A tryptophan sits on a helix of our target, in a site rich in leucines and dotted with arginines. The target is a Toprim domain-containing protein from Pseudoroseomonas rhizosphaerae.

Here is the target sequence: MWMRGLDATGNAYLARKGVLPHGMRQDATGKLLVPLKDERGWIRNLRIIDPDGGKIFLPDGRTHGYFTLLGAQEVSPRRPLLVAEGFATAAALREMLGLPLAIAFNSGNLLPVALELKGRYLSVRQVFAADNDHHLPQRDPPLPNVGKKKAQEAATAVGGLVLLPEFAPHQEGTDWLDFADTYGPNVT

And here is our starting design, a three-helix minibinder of 64 residues: PPRRVAILFHFLKNLLKVISGNFSGDEVFELIYELFEKLERFFGVHDPPLRPLREQVERARRQR

Here is the predicted structure of the unmutated complex.
């Protein structure tokens, strides 16, 4: 599937999110393909994103500890390495901050990816650009803020930092890109 | 574009909040300075949104 992938220029999901492809590919139907790579750089799974934002992994593929690293050649002790769950969030942050950034694809993968990156880049500070699942604790019955919790667990394990986008109590959205789409440069 | 500015501004504000807890290194301070300079290019040096943020950045510089 990846090997038959097309250039993602003009991809509808990317256009809707307002982000560049960053070397990702698309299939003939316009689904975005984002690889999950192991420590050797081999593709072990794909994140497949349809034009409406529906997301799946390949069936039977493993996910834990696999990632995509944007700007891998720029990783150094002189700059933080960002870690985020979703591709669109990672792409937006990469474009704005110019930092290398690992994509973990879901909250349960943050810790396995953080440990792999720590082993590879021992002296590099990891900064988790976390999803804020702020609506979940407000449900009846309440559910954990999984994005925050998992990012904090990963950061504790590797001596990293967590940056959490702040939402009003009933505001929609969870990630840094959702946050940016809702607020301009509001400083209060 | 407003979205890019919002990302830069609030990411920097979060970083400044986190370093007040004594988790700092030269790489984090250098990032703070770089992000603030990017924001100044979108605003003017004295634009109202930047004034309180500039004070926080200068405080962080003095305590480094």
């Amino acid at each position: 599937m990846w090997m038959r992938g097309l250039d993602a220029t003009g991809n509808a999901y990317l256009a809707r999110k307002g982000v560049l492809p960053h070397g990702m590919r698309q299939d003939a139907t316009g689904k975005l393909l984002v690889p999950l790579k192991d420590e050797r750089g081999w593709i072990r799974n794909l994140r497949i994103i349809d034009p409406d934002g529906g997301k799946i992994f390949l069936p039977d593929g493993r996910t834990h500890g696999y990632f995509t690293l944007l700007g891998a050649q720029e990783v150094s002790p002189r700059r933080p390495l960002l870690v985020a769950e979703g591709f669109a969030t990672a792409a937006a942050l990469r474009e704005m901050l110019g930092l290398p950034l690992a994509i973990a694809f879901n909250s349960g993968n943050l810790l396995p990816v953080a440990l792999e990156l720590k082993g590879r880049y021992l002296s590099v500070r990891q900064v988790f650009a976390a999803d804020n699942d702020h609506h979940l604790p407000q449900r009846d019955p309440p559910l954990p803020n999984v994005g925050k919790k998992k990012a904090q667990e990963a950061a504790t394990a590797v001596g990293g930092l967590v940056l959490l986008p702040e939402f009003a109590p009933h505001q929609e959205g969870t990630d840094w890109l959702d946050f940016a789409d809702t607020y301009g440069p509001n400083v209060t | 574009p407003p979205r890019r500015v919002a990302i830069l501004f609030h990411f920097l504000k979060n970083l400044l909040k986190v370093i007040s807890g004594n988790f700092s290194g030269d790489e984090v301070f250098e990032l703070i300075y770089e992000l603030f300079e990017k924001l100044e290019r979108f605003f003017g040096v004295h634009d109202p949104p930047l004034r309180p943020l500039r004070e926080q950045v200068e405080r962080a510089r003095r305590q480094r």

All the structures are computed, and each change in binding reflects a model's judgment of the interface, not a measurement. At each step we make one swap in the best design so far, which we call the reference.

## Step 1: His10→Leu

We begin on the binder's first helix, where His10 rests against the target's Phe179. Of the two, the reference and the leucine variant, neither is predicted to be the better binder, so the reference stays.

Leucine still meets Phe179, which may be enough in this setting, although the binder's Asn14 loses a hydrogen bond to the target's backbone.

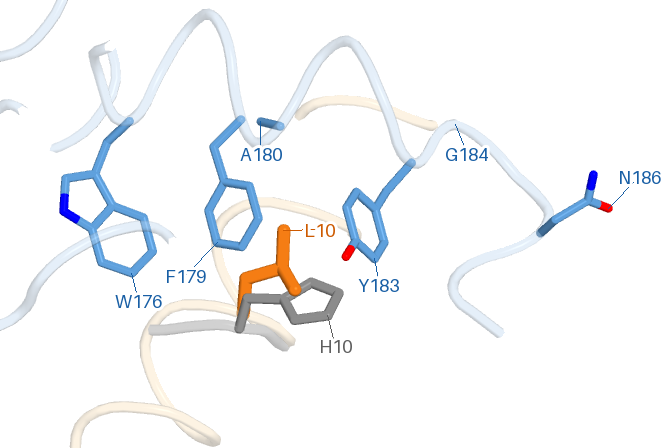
His10→Leu, with the old side chain in gray, the new one in orange, and target residues including Trp176 and Phe179 in blue. Here and below, any dashes link polar atoms that lie close in one sampled model; the text goes by what most predictions agree on, which may be fewer bonds.

## Step 2: Phe11→Arg

Next door, the binder's Phe11 nestles against that target tryptophan, Trp176, along with Leu82, Leu93, Leu97 and Leu163. Assessed with arginine here, the binder is predicted to fall far short of the reference.

The variant cannot be placed reliably on the target. Presumably a charge is too costly to bury among these oily side chains.

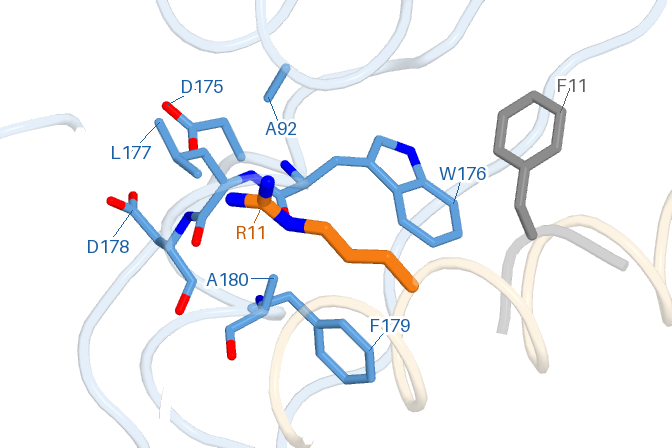
Phe11→Arg, laid onto the earlier design's pose, near the target's Trp176, Leu177 and Phe179.

## Step 3: Lys38→Trp

On the binder's second helix, Lys38 only grazes the target's Met96. We flag the swap to tryptophan as probably far looser than the reference, going by the prediction.

Again no trustworthy pose emerges. The bulky ring may not fit, but so faint an original contact does little to explain the loss.

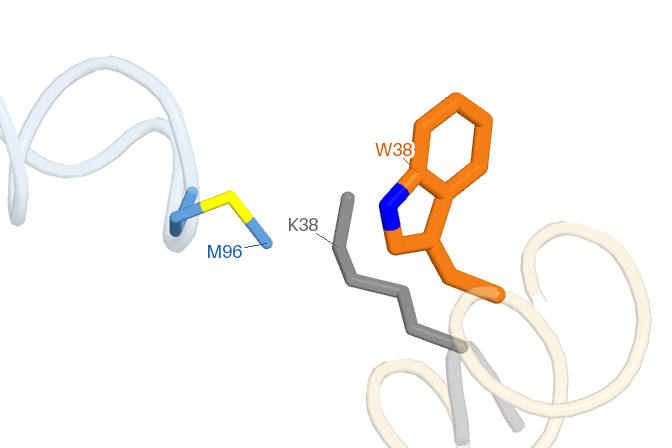
Lys38→Trp, laid onto the earlier design's pose, beside the target's Met96.

## Step 4: Glu27→Met

Glu27, on the same binder helix, lies along the target's Arg78, Arg79 and Pro80 and forms a salt bridge with Arg125. Between the reference and the methionine variant, the better predicted binder is the reference.

Methionine merely brushes the target's Pro77 and Arg78. A neutral side chain cannot keep the salt bridge, which likely matters in such a positive corner.

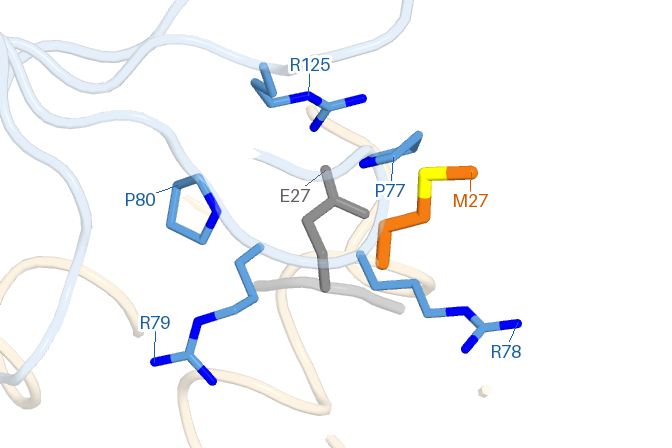
Glu27→Met, with the target's Pro77, Arg78, Arg79, Pro80 and Arg125.

## Step 5: Ile7→Arg

Back on the binder's first helix, Ile7 touches the target's Met96 and Ala180. When we assess arginine here, the modelled binder underperforms the reference.

Arginine keeps only Ala180, and the pose shifts. The binder's Arg4 takes over a hydrogen bond to the target's Lys17 backbone from its neighbour Arg3, which also loses its salt bridge to the target's Asp181. A long, charged side chain seems to unseat this end of the helix.

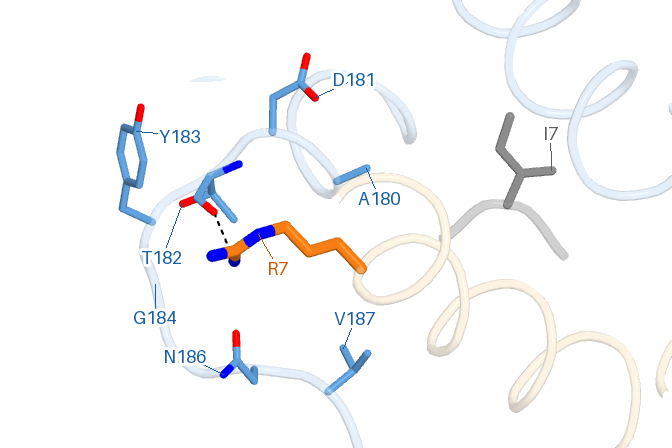
Ile7→Arg, with the old binder laid onto the new pose, near the target's Ala180 and Asp181.

## Step 6: Ile7→Phe

Now the same isoleucine, against the target's Met96 and Ala180, becomes an aromatic residue. The prediction flags this one as probably looser than the reference.

There is no dependable pose to inspect. Since phenylalanine and arginine are both larger than isoleucine, size may matter here as well as greasiness.

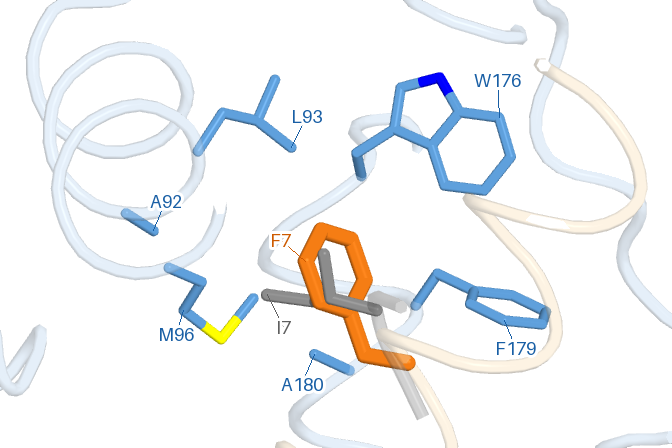
Ile7→Phe, with target residues including Leu93, Met96, Trp176 and Ala180.

## Step 7: Glu34→Asp

The binder's Glu34, on the second helix, pairs with the target's Arg79, and aspartate offers the same charge on a shorter arm. Of reference and variant, neither comes out ahead in predicted binding, and we keep glutamate.

Aspartate makes no lasting contact with the target, which suggests that this particular salt bridge contributes little.

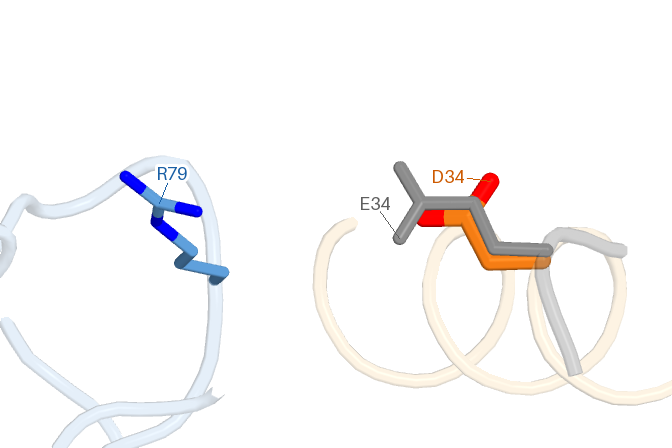
Glu34→Asp, with the target's Arg79.

## Step 8: Asn14→Ala

Asn14, on the binder's first helix, leans on the target's Leu163 and Trp176 and hydrogen-bonds to the backbone of Leu164. Assessed with alanine, the binder is predicted to outperform the reference by a wide margin, and it becomes our new reference.

Alanine gives up the hydrogen bond but keeps Leu163 and Trp176. Meanwhile the binder's Ile7 reaches the target's Leu97, and the binder's Phe23 reaches the target's Arg125. A small, nonpolar, helix-friendly residue plausibly lets the surfaces settle together without burying an amide.

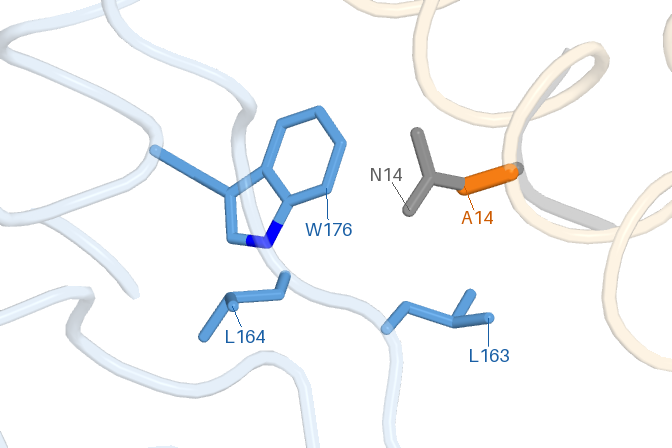
Asn14→Ala, with the target's Leu163, Leu164 and Trp176.

## Step 9: Phe9→Ile

With Ala14 in place, we turn to the binder's Phe9, which lies against Val187 in a target loop. Of the reference and the isoleucine variant, the one expected to bind better is the reference.

Isoleucine still touches Val187, but contacts slip elsewhere, including the binder's Ala6 on the target's Gly184. Perhaps the broad ring supports this loop better than a branched side chain can.

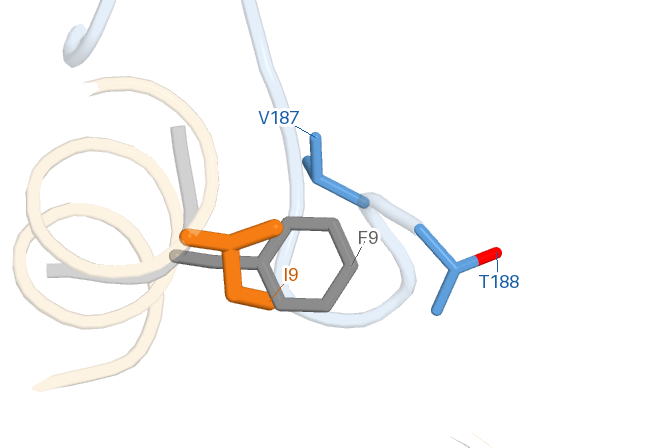
Phe9→Ile, with the target's Val187 and Thr188.

## Step 10: Val28→Glu

Val28, on the binder's second helix, sits on the target's Leu161, with Arg125 nearby. We assess glutamate, and its computed binding falls far below that of the reference.

Glutamate does form a salt bridge with Arg125. But it leaves Leu161, and the binder's Phe23 loses both of those target residues. The new charge pair apparently cannot repay the damage to a hydrophobic cluster.

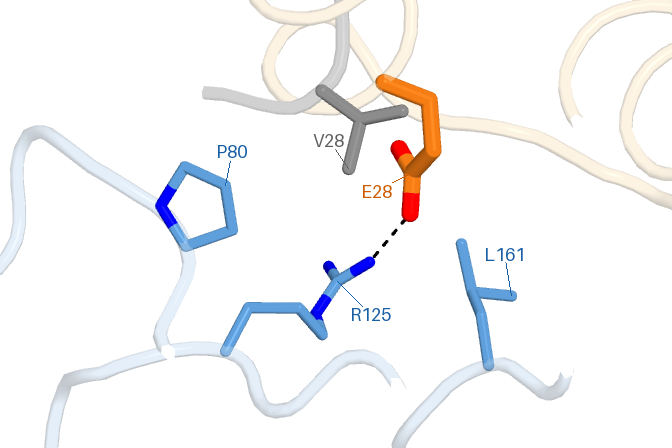
Val28→Glu, with the target's Pro80, Arg125 and Leu161.

## Step 11: Ala6→Val

Early in the binder's first helix, Ala6 meets the target's Gly184. We flag valine as probably indistinguishable from the reference in predicted binding, so alanine stays.

Valine reaches the target's Phe179, Ala180, Tyr183 and Val187, while the binder's Ile7 comes off the target's Leu97. Gains and losses may cancel: touching more of the target need not improve a design.

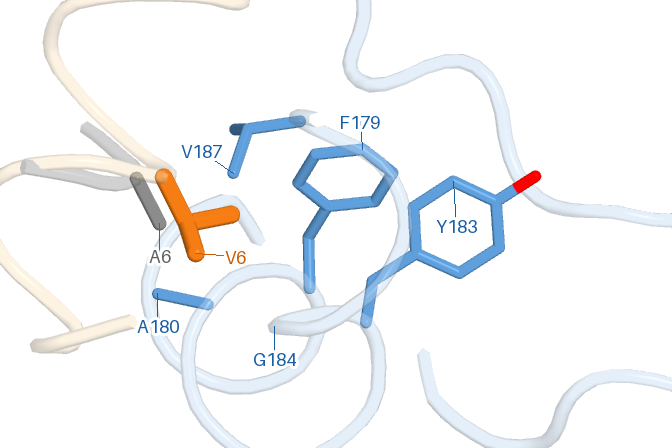
Ala6→Val, with the target's Phe179, Ala180, Tyr183, Gly184 and Val187.

## Step 12: Phe11→Leu

We return to the binder's Phe11, among the target's leucines and Trp176, this time with a nonpolar swap. Between reference and variant, the stronger predicted binder is the reference.

Leucine holds on to Trp176 alone, and the binder's Val18 parts from the target's Leu163. The smaller side chain probably leaves the pocket underfilled.

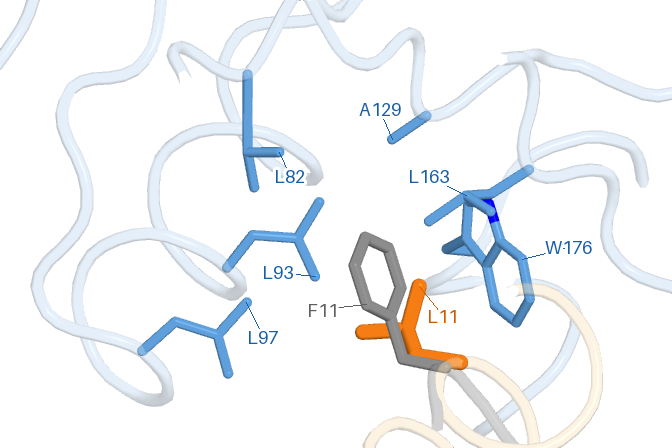
Phe11→Leu, with target residues including Leu82, Leu93, Leu97, Leu163 and Trp176.

## Step 13: Arg4→Val

Near the binder's amino terminus, Arg4 rests on the target's Met96. Assessed with valine, the binder is expected to outperform the reference, so Val4 joins Ala14 in a new reference.

Valine keeps Met96, and the binder's Ile7 now also meets the target's Trp176. The arginine has no salt bridge to lose here, so a compact hydrophobic residue may simply be a better partner for methionine.

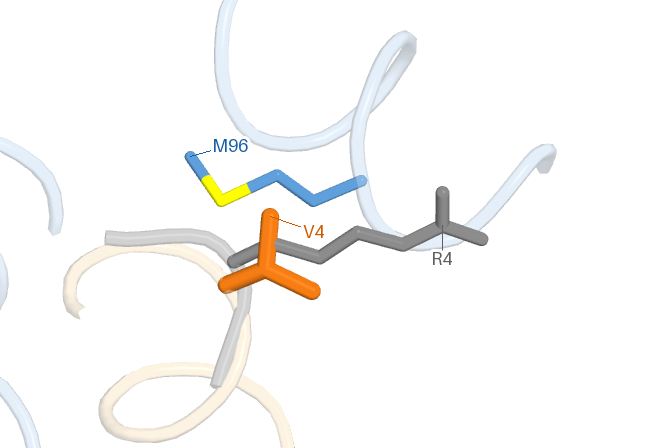
Arg4→Val, with the target's Met96.

## Step 14: His10→Leu

Here is the swap from step 1 again. In the current reference, the binder's His10 touches the target's Trp176 and Phe179 and hydrogen-bonds to the backbone of Asn186. The prediction flags leucine as probably far looser than the reference.

Leucine meets the target's Phe179 and Tyr183, but loses Trp176 and the hydrogen bond, and the binder's Ile7 and Phe9 shed contacts too. Histidine seems to be doing more than it does in the starting design, so a swap that is neutral in one background can be costly in another.

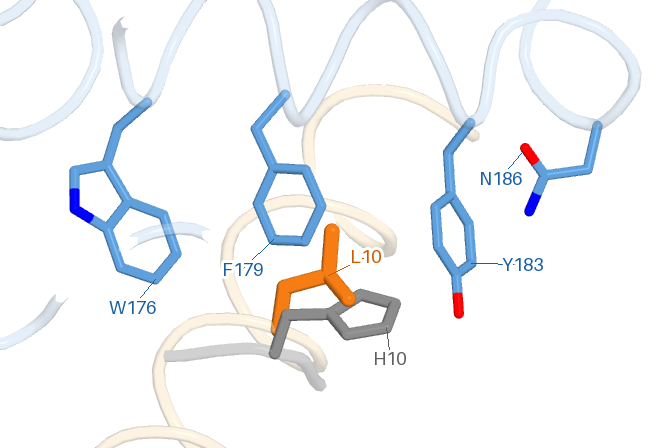
His10→Leu, with the target's Trp176, Phe179, Tyr183 and Asn186.

## Step 15: Phe9→Asp

The binder's Phe9, still against the target's Val187, now becomes a small acid. Of the two designs, the better predicted binder is the reference, by a long way.

Aspartate finds no stable partner, and the binder's Arg3 loses its hydrogen bonds to the target's Lys17 and Gly18 backbone. Together with the isoleucine result, this suggests that position 9 needs a large nonpolar surface.

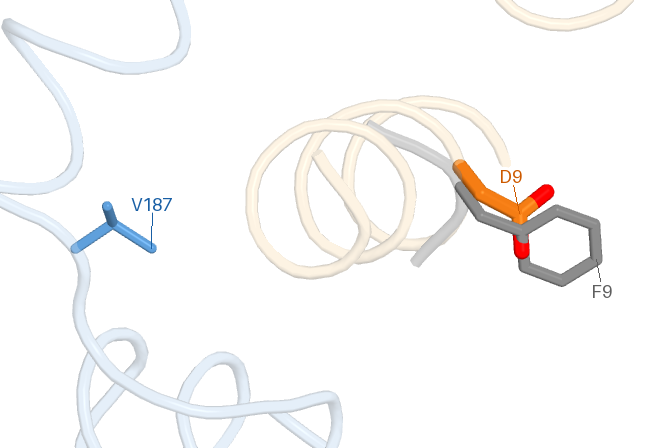
Phe9→Asp, with the target's Val187.

## Step 16: Leu31→Met

Leu31, on the binder's second helix, fits against the target's Pro80 and Leu99. On assessing methionine, we find that the modelled binder greatly underperforms the reference.

Methionine touches the same residues, with only small rearrangements elsewhere, so the contacts do not explain the drop. Its greater flexibility is one possible cost.

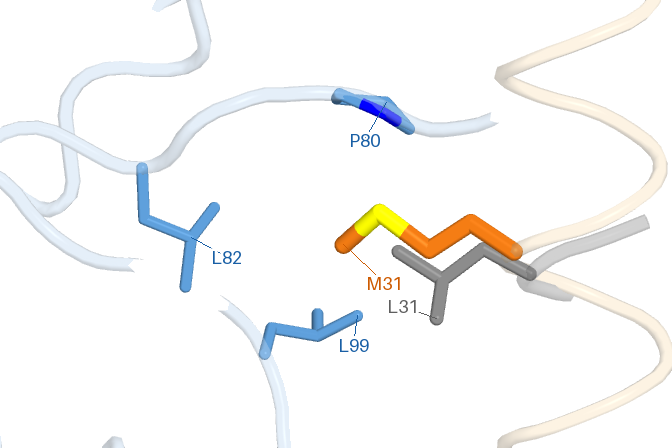
Leu31→Met, with the target's Pro80, Leu82 and Leu99.

## Step 17: Glu27→Tyr

We revisit the binder's Glu27, which runs beside the target's Arg78, Arg79 and Pro80 and pairs with Arg125. Tyrosine gets flagged as probably much looser than the reference in computed binding.

The ring lies against the target's Pro80, Arg125 and Leu161, but the salt bridge is gone. As with methionine, the missing negative charge is the likely problem.

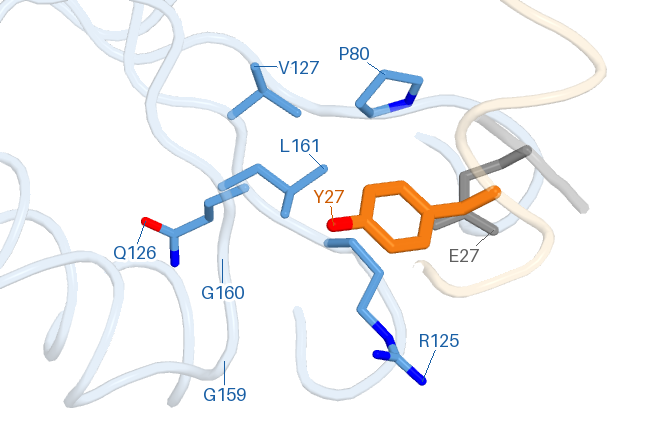
Glu27→Tyr, with target residues including Pro80, Arg125 and Leu161.

## Step 18: Phe11→Ile

The binder's Phe11 now touches the target's Ala129 as well as Trp176 and the surrounding leucines. Of the reference and the isoleucine variant, the reference is predicted to bind far better.

Isoleucine retains only the target's Leu163 and Trp176. Like leucine, it appears unable to fill the space that the ring occupies.

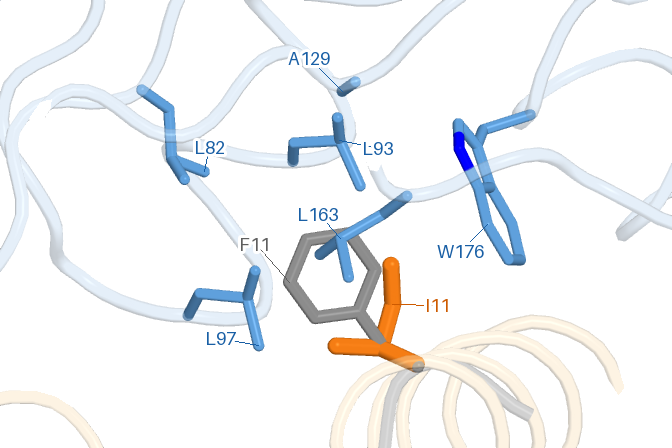
Phe11→Ile, with the target's Leu82, Leu93, Leu97, Ala129, Leu163 and Trp176.

## What this target wants

The best design is the one from step 13, carrying Asn14→Ala and Arg4→Val. Its interface is modelled with confidence, and it is predicted to bind far better than the start.

Here is its sequence: PPRVVAILFHFLKALLKVISGNFSGDEVFELIYELFEKLERFFGVHDPPLRPLREQVERARRQR

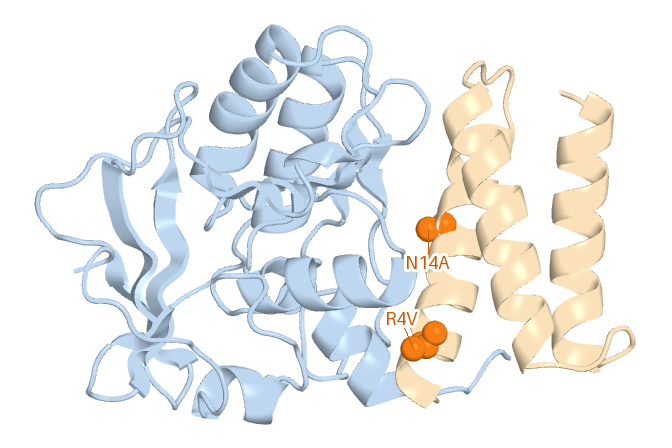
The whole final complex, with the target in pale blue, the binder in pale orange, and the binder's Val4 and Ala14 side chains as orange spheres.

On the binder's first helix, the predictions favor closely fitted, mostly hydrophobic side chains. Phe11 fills the pocket by the target's Trp176, Ile7 packs alongside, and Phe9 covers the target's Val187. Small nonpolar residues suit positions 4 and 14, facing the target's Met96 and Leu163 respectively. With those in place, histidine is favored at position 10, where it offers both a ring and a hydrogen bond.

On the second helix, the predictions favor Glu27 opposite the target's Arg125, with the branched hydrophobic Val28 and Leu31 beside it. There is some latitude at binder positions 6 and 34, which accept valine and aspartate respectively.

What they advise against in the binder is charge at positions 7, 9, 11 or 28, extra bulk at 7 or 38, methionine at 31, and giving up either the acid at 27 or the aromatic rings at 9 and 11.